Student: The target is the anti-sigma F factor antagonist from Clostridia: MRHERLRDAVVVYLQGELDHHCAQGVRREMDALIEDRRVKTLIIDMEDMAFMDSSGIGVILGRYRALRERGGRVQVRRMNRQVRRVFNLSGMGQIIEVIDG

The starting antibody Fv, numbered sequentially along each of its heavy (HC) and light (LC) chains, is: VH: QVQLVQSGAEVKKPGASVKVSCKASGYTGTNNYMHWVRQAPGQGLEWMGRIRSSDGETKYAPRLQDRVTMTRDTSTSTVYMELSSLRSEDTAVYYCARLSDRPFSPEAVWGQGTTVTVSS VL: DVVMTQSPLSLPVTLGQPASISCKSSQSYPNVISLLVINWFQQRPGQSPRRLIYKADNRDSGVPDRFSGSGSGTDFTLKISRVEAEDVGVYYCMQLRNEIDTFGQGTRLEIK

Backbone model:
Amino acid sequence: MRHERLRDAVVVYLQGELDHHCAQGVRREMDALIEDRRVKTLIIDMEDMAFMDSSGIGVILGRYRALRERGGRVQVRRMNRQVRRVFNLSGMGQIIEVIDG
Amino acid sequence: QVQLVQSGAEVKKPGASVKVSCKASGYTGTNNYMHWVRQAPGQGLEWMGRIRSSDGETKYAPRLQDRVTMTRDTSTSTVYMELSSLRSEDTAVYYCARLSDRPFSPEAVWGQGTTVTVSS
Amino acid sequence: DVVMTQSPLSLPVTLGQPASISCKSSQSYPNVISLLVINWFQQRPGQSPRRLIYKADNRDSGVPDRFSGSGSGTDFTLKISRVEAEDVGVYYCMQLRNEIDTFGQGTRLEIK
């Protein structure tokens, strides 16, 4: 999983599909990145994602809860139509900011 | 590496429509955006809209949304911009552009531009 | 809609001297998000635009290191450490979100 540090944020670049087959691997990689407690924001870039299901929702929500406990947050950007539909149906838009697209 | 080749110059009368093509050669990936930008003579750049190649989703500048339509043909790697109800102020050079900021493959490519002249 | 306001609009510069162009966004983005969306373009006379800077401070491939970008919040700056004759042209900032995107008005750089 590609990533970059930007001030107190880490940007992760997801690609392909985020489903039950790869959810645990993605979870572990994200957890390793936010282990650094100087990270206040996890930004999830989905430009290259084709598909997401409920397992992907769980990965995002778990990172939201982990960061919220220490005053941090999760933000998402650049969802395609399918990924956005799953995200919206989950209700996550009420707690996770969509920052562009 | 990506190259963008646009269709040739057009001369139109007011009230007509114009459809400009932009063909990508080279790697184009999924979920890529293609932007359309125009520049009237002596003026700055004006963003018109963009289309996402993976699902065809479009966003248009509010000033133009009633007159602009962007489409794509994935089999030919070609994007189209159609502007209807042309006016003299639509006289401009029209560019397509691919503007990616991904950290390992950032890519900024502009087409050569298409001059559209609207005159009576 | 986000308005990007550039200053100055006309920038005469002596060869070898530094140049600085300001770009201000009408909308403040929370946290570091503004750094993800700010781009700078150069348009030489008679040519298509060329990207210089993306994500506020990342130089694009092939762009000389005399160009640098900086800024945060609503205020962004493009700097040229030593202006060369080939730098003549118009410079645009852009907020690029793949939603409703906008350019600044442009800054014409000329050698005096």

All structures, and all verdicts on whether binding rises, falls or holds, are computed rather than measured.

What does HC N32D/E57Y with LC N31S do?

Tutor: It is predicted to weaken binding greatly. In the starting design, HC Asn32 grazes target Glu47, HC Glu57 rests against target Arg81, and LC Asn31 has no lasting contact. The variant cannot be placed reliably on the target. Putting an acid near one acid and removing another from beside an arginine could both hurt. The start remains the template, the design that receives the next edits.

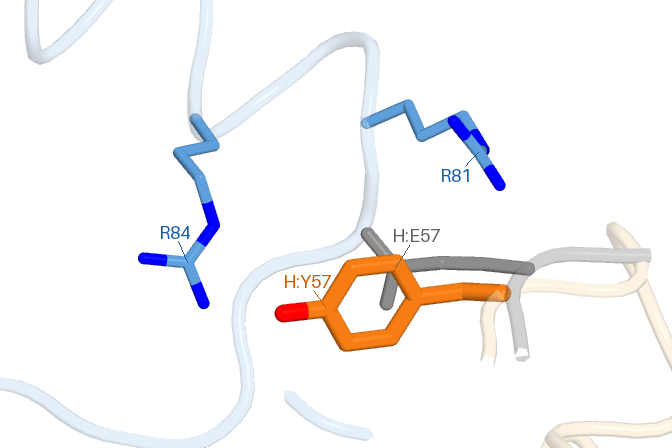
HC E57Y near target Arg81 and Arg84, with the old side chain gray, the new one orange and target residues blue. Throughout, dashed lines are the polar contacts of just the one model drawn; a bond that most other predictions lack is treated as absent in the text.

Student: What about HC E107F with LC P30W/R97F?

Tutor: This variant is predicted to bind far more weakly, and its position is uncertain. Of the three original residues, only LC Arg97 steadily touches the target, at Asp100. Phenylalanine would remove a positive charge beside that acid, though the other two bulky replacements might also disturb their loops.

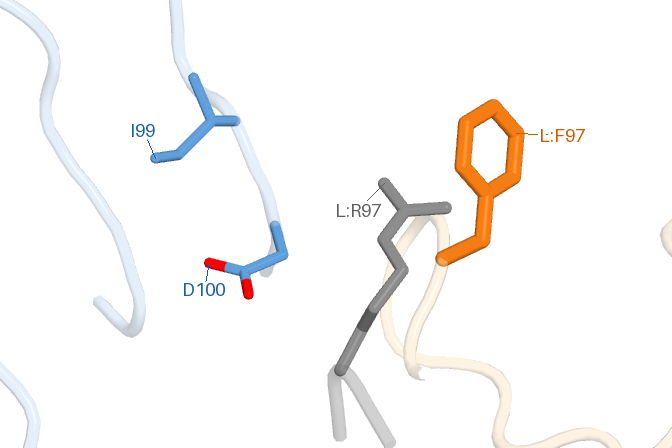
LC R97F, overlaid on the template's pose, with target Ile99 and Asp100.

Student: And HC N31F with LC P30H/E99H?

Tutor: That combination is predicted to boost binding and becomes the template. HC Phe31 loses the asparagine's faint contact with target Glu47, while LC His30 newly brushes target Arg73. LC Glu99 lies against target Asp100 and Gly101, and histidine keeps only the Asp100 contact. Relief of repulsion between two acids is a plausible reason, but no edit is tested alone.

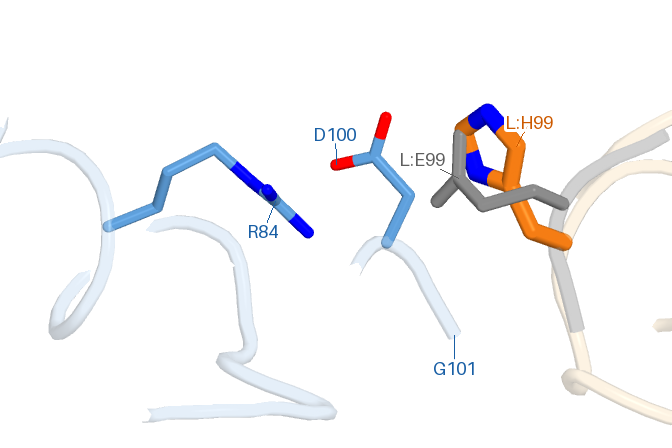
LC E99H with target Arg84, Asp100 and Gly101.

Student: How does HC R102D fare?

Tutor: It is predicted to be strongly deleterious. HC Arg102, in CDR-H3, forms salt bridges with target Glu47 and Asp48. With aspartate, no dependable complex emerges, probably because a negative charge now faces that acidic pair.

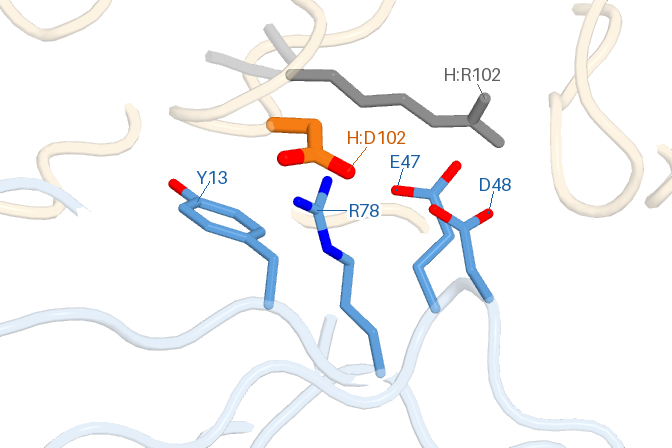
HC R102D, overlaid on the template's pose, with target Tyr13, Glu47, Asp48 and Arg78.

Student: What happens next door, with HC P103E?

Tutor: The edit is predicted to diminish binding sharply. HC Pro103 sits against target Tyr13, whereas the glutamate variant has no clear placement. Proline offers a compact nonpolar surface to an aromatic ring and also restrains the backbone, so the loss of either property may matter.

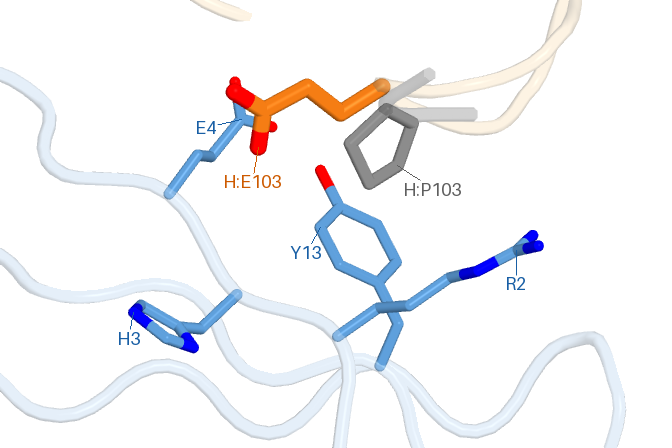
HC P103E, overlaid on the template's pose, with target Arg2, His3, Glu4 and Tyr13.

Student: What does HC S100R/F104D do?

Tutor: It is predicted to strengthen binding, and both edits are carried forward. HC Ser100 has no steady partner, but arginine reaches target Asp48 to form a salt bridge. HC Asp104 keeps the phenylalanine's contact with target Arg2 and adds a salt bridge to it. HC Arg102 also gains contact with target Tyr13 and a hydrogen bond to the backbone of target Leu14. Each new charge complements its neighbor on the target, so both may contribute.

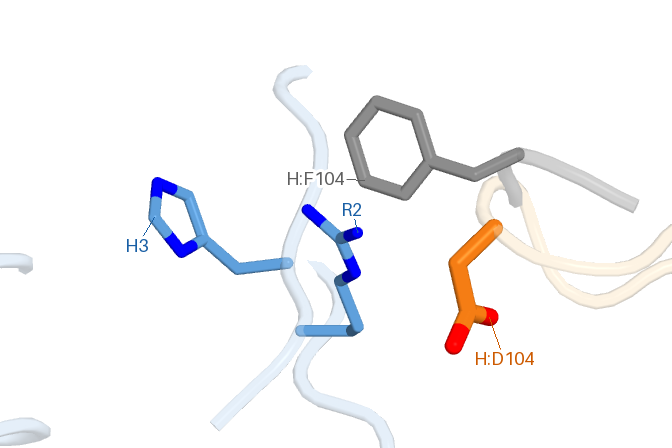
HC F104D with target Arg2 and His3.

Student: How about HC P103W with LC V32D/I33L?

Tutor: The variant is predicted to bind much more weakly and cannot be positioned with confidence. In the template, HC Pro103 meets target Tyr13, while in CDR-L1, LC Val32 touches target Leu6 and Ala9 and LC Ile33 touches target Ile99. Tryptophan may be too large, and aspartate is a poor match for a nonpolar patch, but their effects cannot be separated.

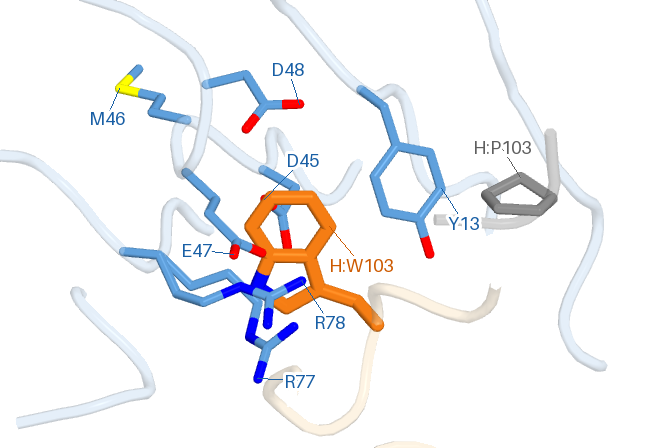
HC P103W, overlaid on the template's pose, with target Tyr13, Asp45, Met46, Glu47, Asp48, Arg77 and Arg78.

Student: And HC P103R with LC L35M?

Tutor: This pair is predicted to weaken binding severely. It replaces the proline against target Tyr13 and the leucine against target Arg7, and no trustworthy new contacts can be read. Given the result for HC P103E, losing the proline may be explanation enough.

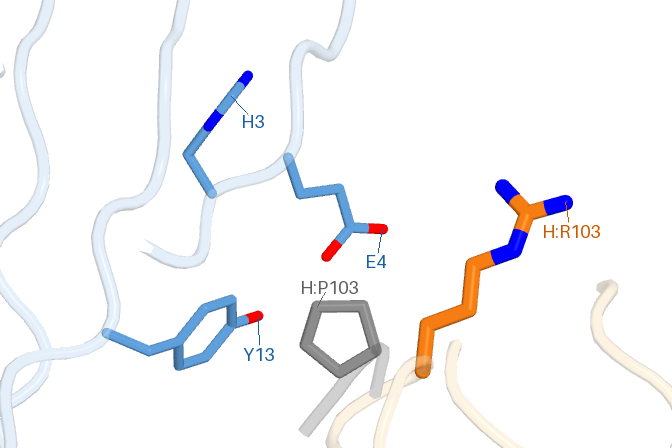
HC P103R with target His3, Glu4 and Tyr13.

Student: What comes of LC L35I/H99S?

Tutor: It is predicted to diminish binding, so the template stays. LC Ile35 keeps the leucine's contact with target Arg7 and adds Leu6. LC Ser99 hydrogen-bonds to target Asp100, which the histidine only skims. Elsewhere, LC Val37 meets target Gly101, LC Lys55 presses against target Glu4, and LC Arg97 forms a salt bridge with target Asp100. These gains do not explain the result: more contacts need not mean a better design.

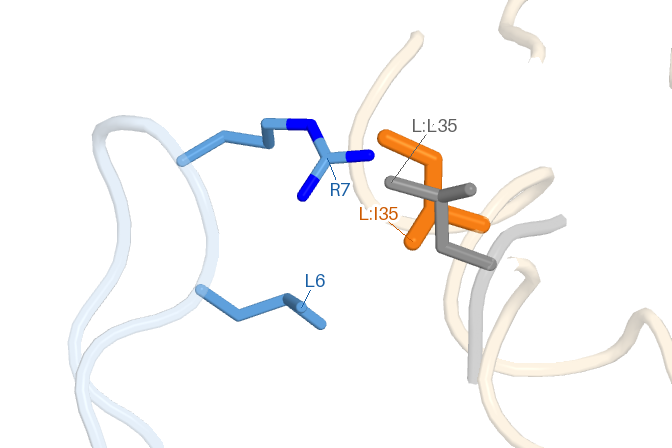
LC L35I with target Leu6 and Arg7.

Student: What about HC D55N/P103L/D104S?

Tutor: Together they are predicted to be highly deleterious, leaving the complex poorly defined. HC Asp55, in CDR-H2, makes backbone hydrogen bonds with target Arg81, HC Pro103 contacts target Tyr13, and HC Asp104 pairs with target Arg2. The variant removes two acids near arginines as well as the proline, and any of these losses could contribute.

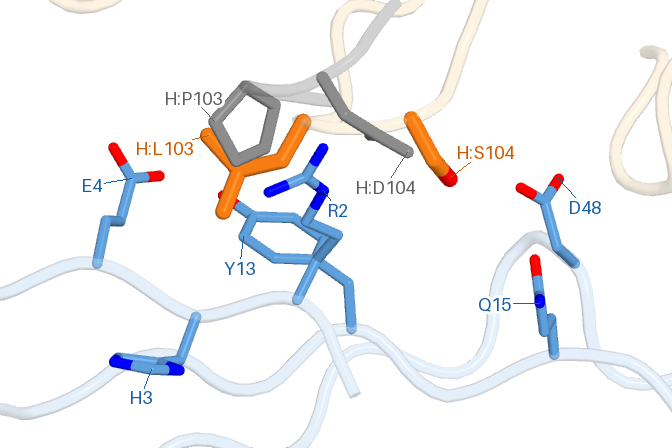
HC P103L/D104S, overlaid on the template's pose, with target Arg2, His3, Glu4, Tyr13, Gln15 and Asp48.

Student: How does HC E57P/R102T compare with the template?

Tutor: It is predicted to bind far more weakly, with no reliable arrangement on the target. HC Glu57 forms a salt bridge with target Arg84, and HC Arg102 engages target Asp48, Tyr13 and the Leu14 backbone. Neither replacement can make a salt bridge, and proline might also strain CDR-H2.

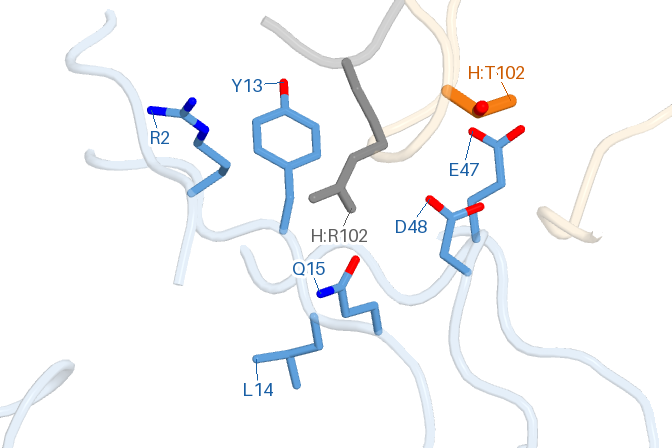
HC R102T, overlaid on the template's pose, with target Arg2, Tyr13, Leu14, Gln15, Glu47 and Asp48.

Student: And HC R100Q alone?

Tutor: That edit is predicted to weaken binding greatly. HC Arg100 pairs with target Asp48, while the glutamine variant finds no convincing placement. Glutamine is polar but neutral, like the earlier serine, which suggests that arginine's charge and reach matter in this template.

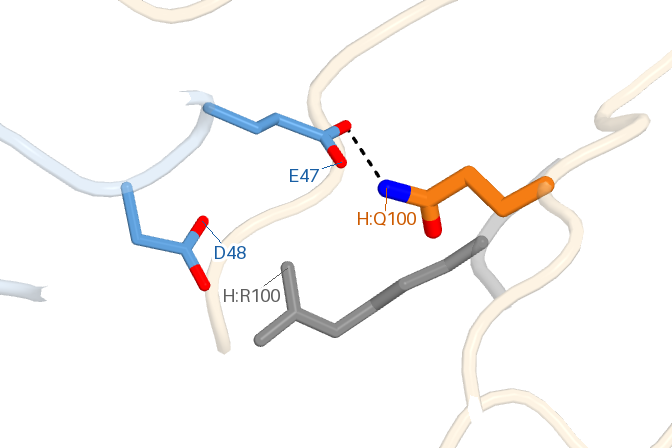
HC R100Q with target Glu47 and Asp48.

Student: What comes of HC P103D/D104F with LC R97I?

Tutor: The combination is predicted to diminish binding sharply. In the template, HC Pro103 rests on target Tyr13, HC Asp104 forms a salt bridge with target Arg2, and LC Arg97 hydrogen-bonds to the backbone of target Ile99. The variant's placement is too uncertain to show new contacts. Returning to phenylalanine removes the charge facing target Arg2, and isoleucine's side chain cannot hydrogen-bond, though losing the proline could again be enough.

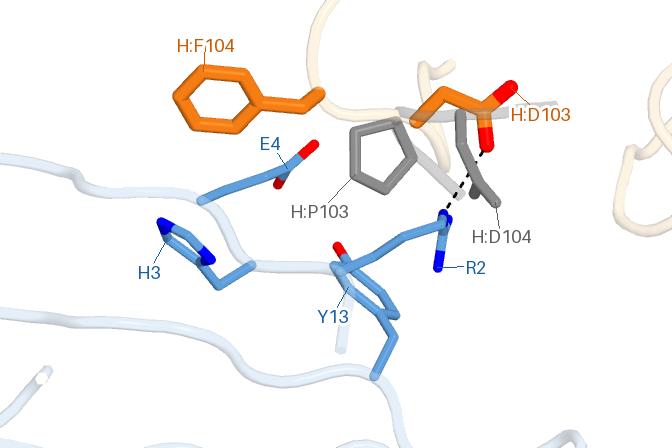
HC P103D/D104F with target Arg2, His3, Glu4 and Tyr13.

Student: What does HC N32K do?

Tutor: Lysine here is predicted to be very deleterious. In the template, HC Asn32 of CDR-H1 hydrogen-bonds to the backbone of target Glu47; the variant's contacts are uncertain. A positive charge might seem attractive near that acid, but the existing bond is to the backbone, and a short amide probably fits that geometry better.

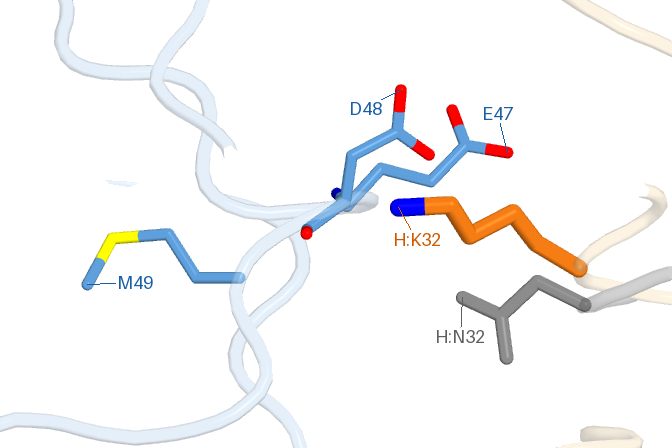
HC N32K, overlaid on the template's pose, with target Glu47, Asp48 and Met49.

Student: And HC R102K?

Tutor: Although it keeps the charge, it is predicted to diminish binding markedly. HC Lys102 still touches target Tyr13 and pairs with Asp48, even adding a salt bridge to Glu47, and HC Arg52 gains a hydrogen bond to the target Met79 backbone. However, the lysine loses the bond to target Leu14 and sits near the like charge of target Arg78. Arginine's broad, flat guanidinium group may suit this site in a way that charge alone cannot.

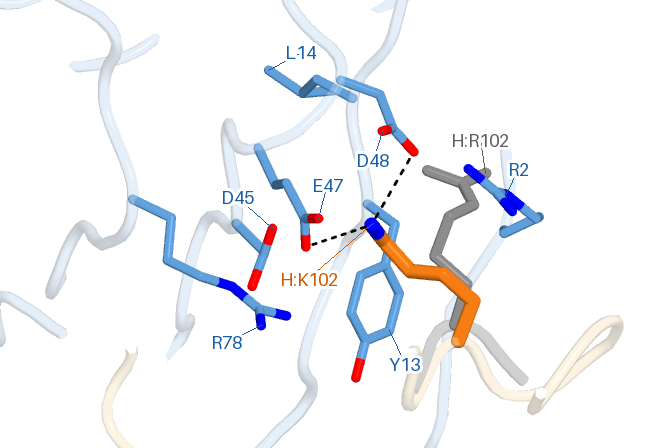
HC R102K with target Arg2, Tyr13, Leu14, Asp45, Glu47, Asp48 and Arg78.

Student: What about HC P103I?

Tutor: This variant is predicted to bind much more weakly. The proline's contact with target Tyr13 gives way to an ill-defined complex. Since isoleucine is also nonpolar, proline's shape or its hold on the loop seems more important than hydrophobicity alone.

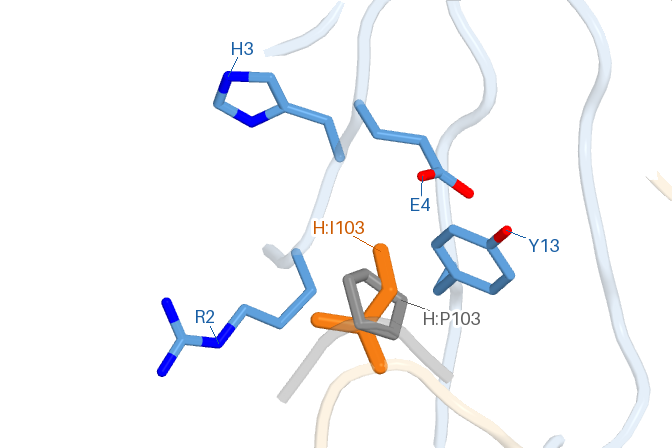
HC P103I, overlaid on the template's pose, with target Arg2, His3, Glu4 and Tyr13.

Student: How does HC S54D fare?

Tutor: It is predicted to be beneficial and is kept. HC Ser54, in CDR-H2, grazes target Asn80, and aspartate lightly touches both Met49 and Asn80. HC Tyr33 gains contact with target Arg78, while HC Arg52 settles against target Glu47, bonds to its backbone and no longer lies near target Arg84. The benefit may therefore be indirect. HC Arg102 loses its bond to target Leu14, so that bond appears dispensable.

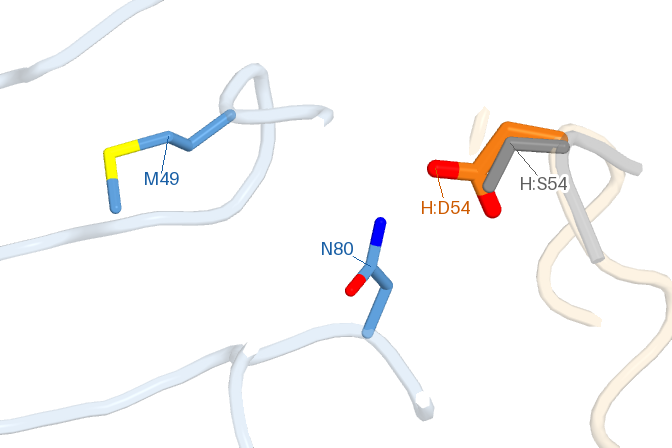
HC S54D with target Met49 and Asn80.

Student: Which design is best overall?

Tutor: The one carrying HC N31F/S54D/S100R/F104D and LC P30H/E99H. It is predicted to bind far more tightly than the start, with a confidently modelled interface. Its sequence is: VH: QVQLVQSGAEVKKPGASVKVSCKASGYTGTFNYMHWVRQAPGQGLEWMGRIRSDDGETKYAPRLQDRVTMTRDTSTSTVYMELSSLRSEDTAVYYCARLRDRPDSPEAVWGQGTTVTVSS VL: DVVMTQSPLSLPVTLGQPASISCKSSQSYHNVISLLVINWFQQRPGQSPRRLIYKADNRDSGVPDRFSGSGSGTDFTLKISRVEAEDVGVYYCMQLRNHIDTFGQGTRLEIK

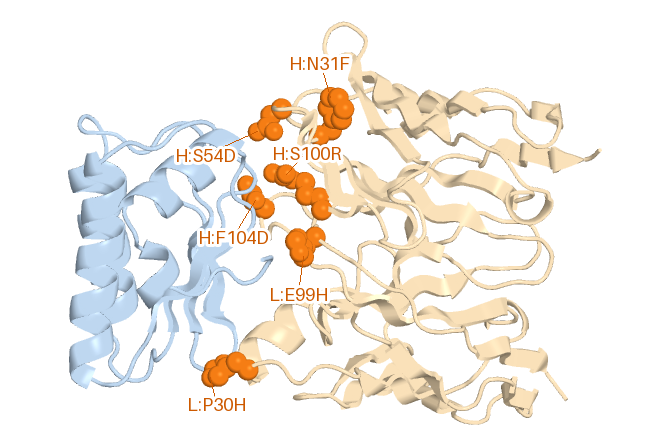
The whole final complex, with the target pale blue, the binder pale orange and side chains that differ from the start as orange spheres.

Student: What does this target want from a binder?

Tutor: The predictions favor a CDR-H3 that matches local charges: arginines at HC 100 and 102 facing target Glu47 and Asp48, and aspartates at HC 101 and 104 facing target Arg78 and Arg2. In the same loop, they favor proline at HC 103, against target Tyr13.

Around that loop, the best model has HC Asn32, Tyr33 and Arg52 holding target Glu47, and the acidic HC Asp55 and Glu57 meeting target Arg81 and Arg84. Nonpolar LC Val32, Ile33 and Leu36 cover target Leu6, Ala9, Ile43 and Ile99. LC Lys55 pairs with target Glu4, and LC His99 replaces an acid beside target Asp100.

The predictions argue against replacing HC Pro103, neutralizing HC Arg100, putting lysine at HC 32, or exchanging HC Arg102, even for lysine. They favor side chains that match both charge and shape over simply adding contacts.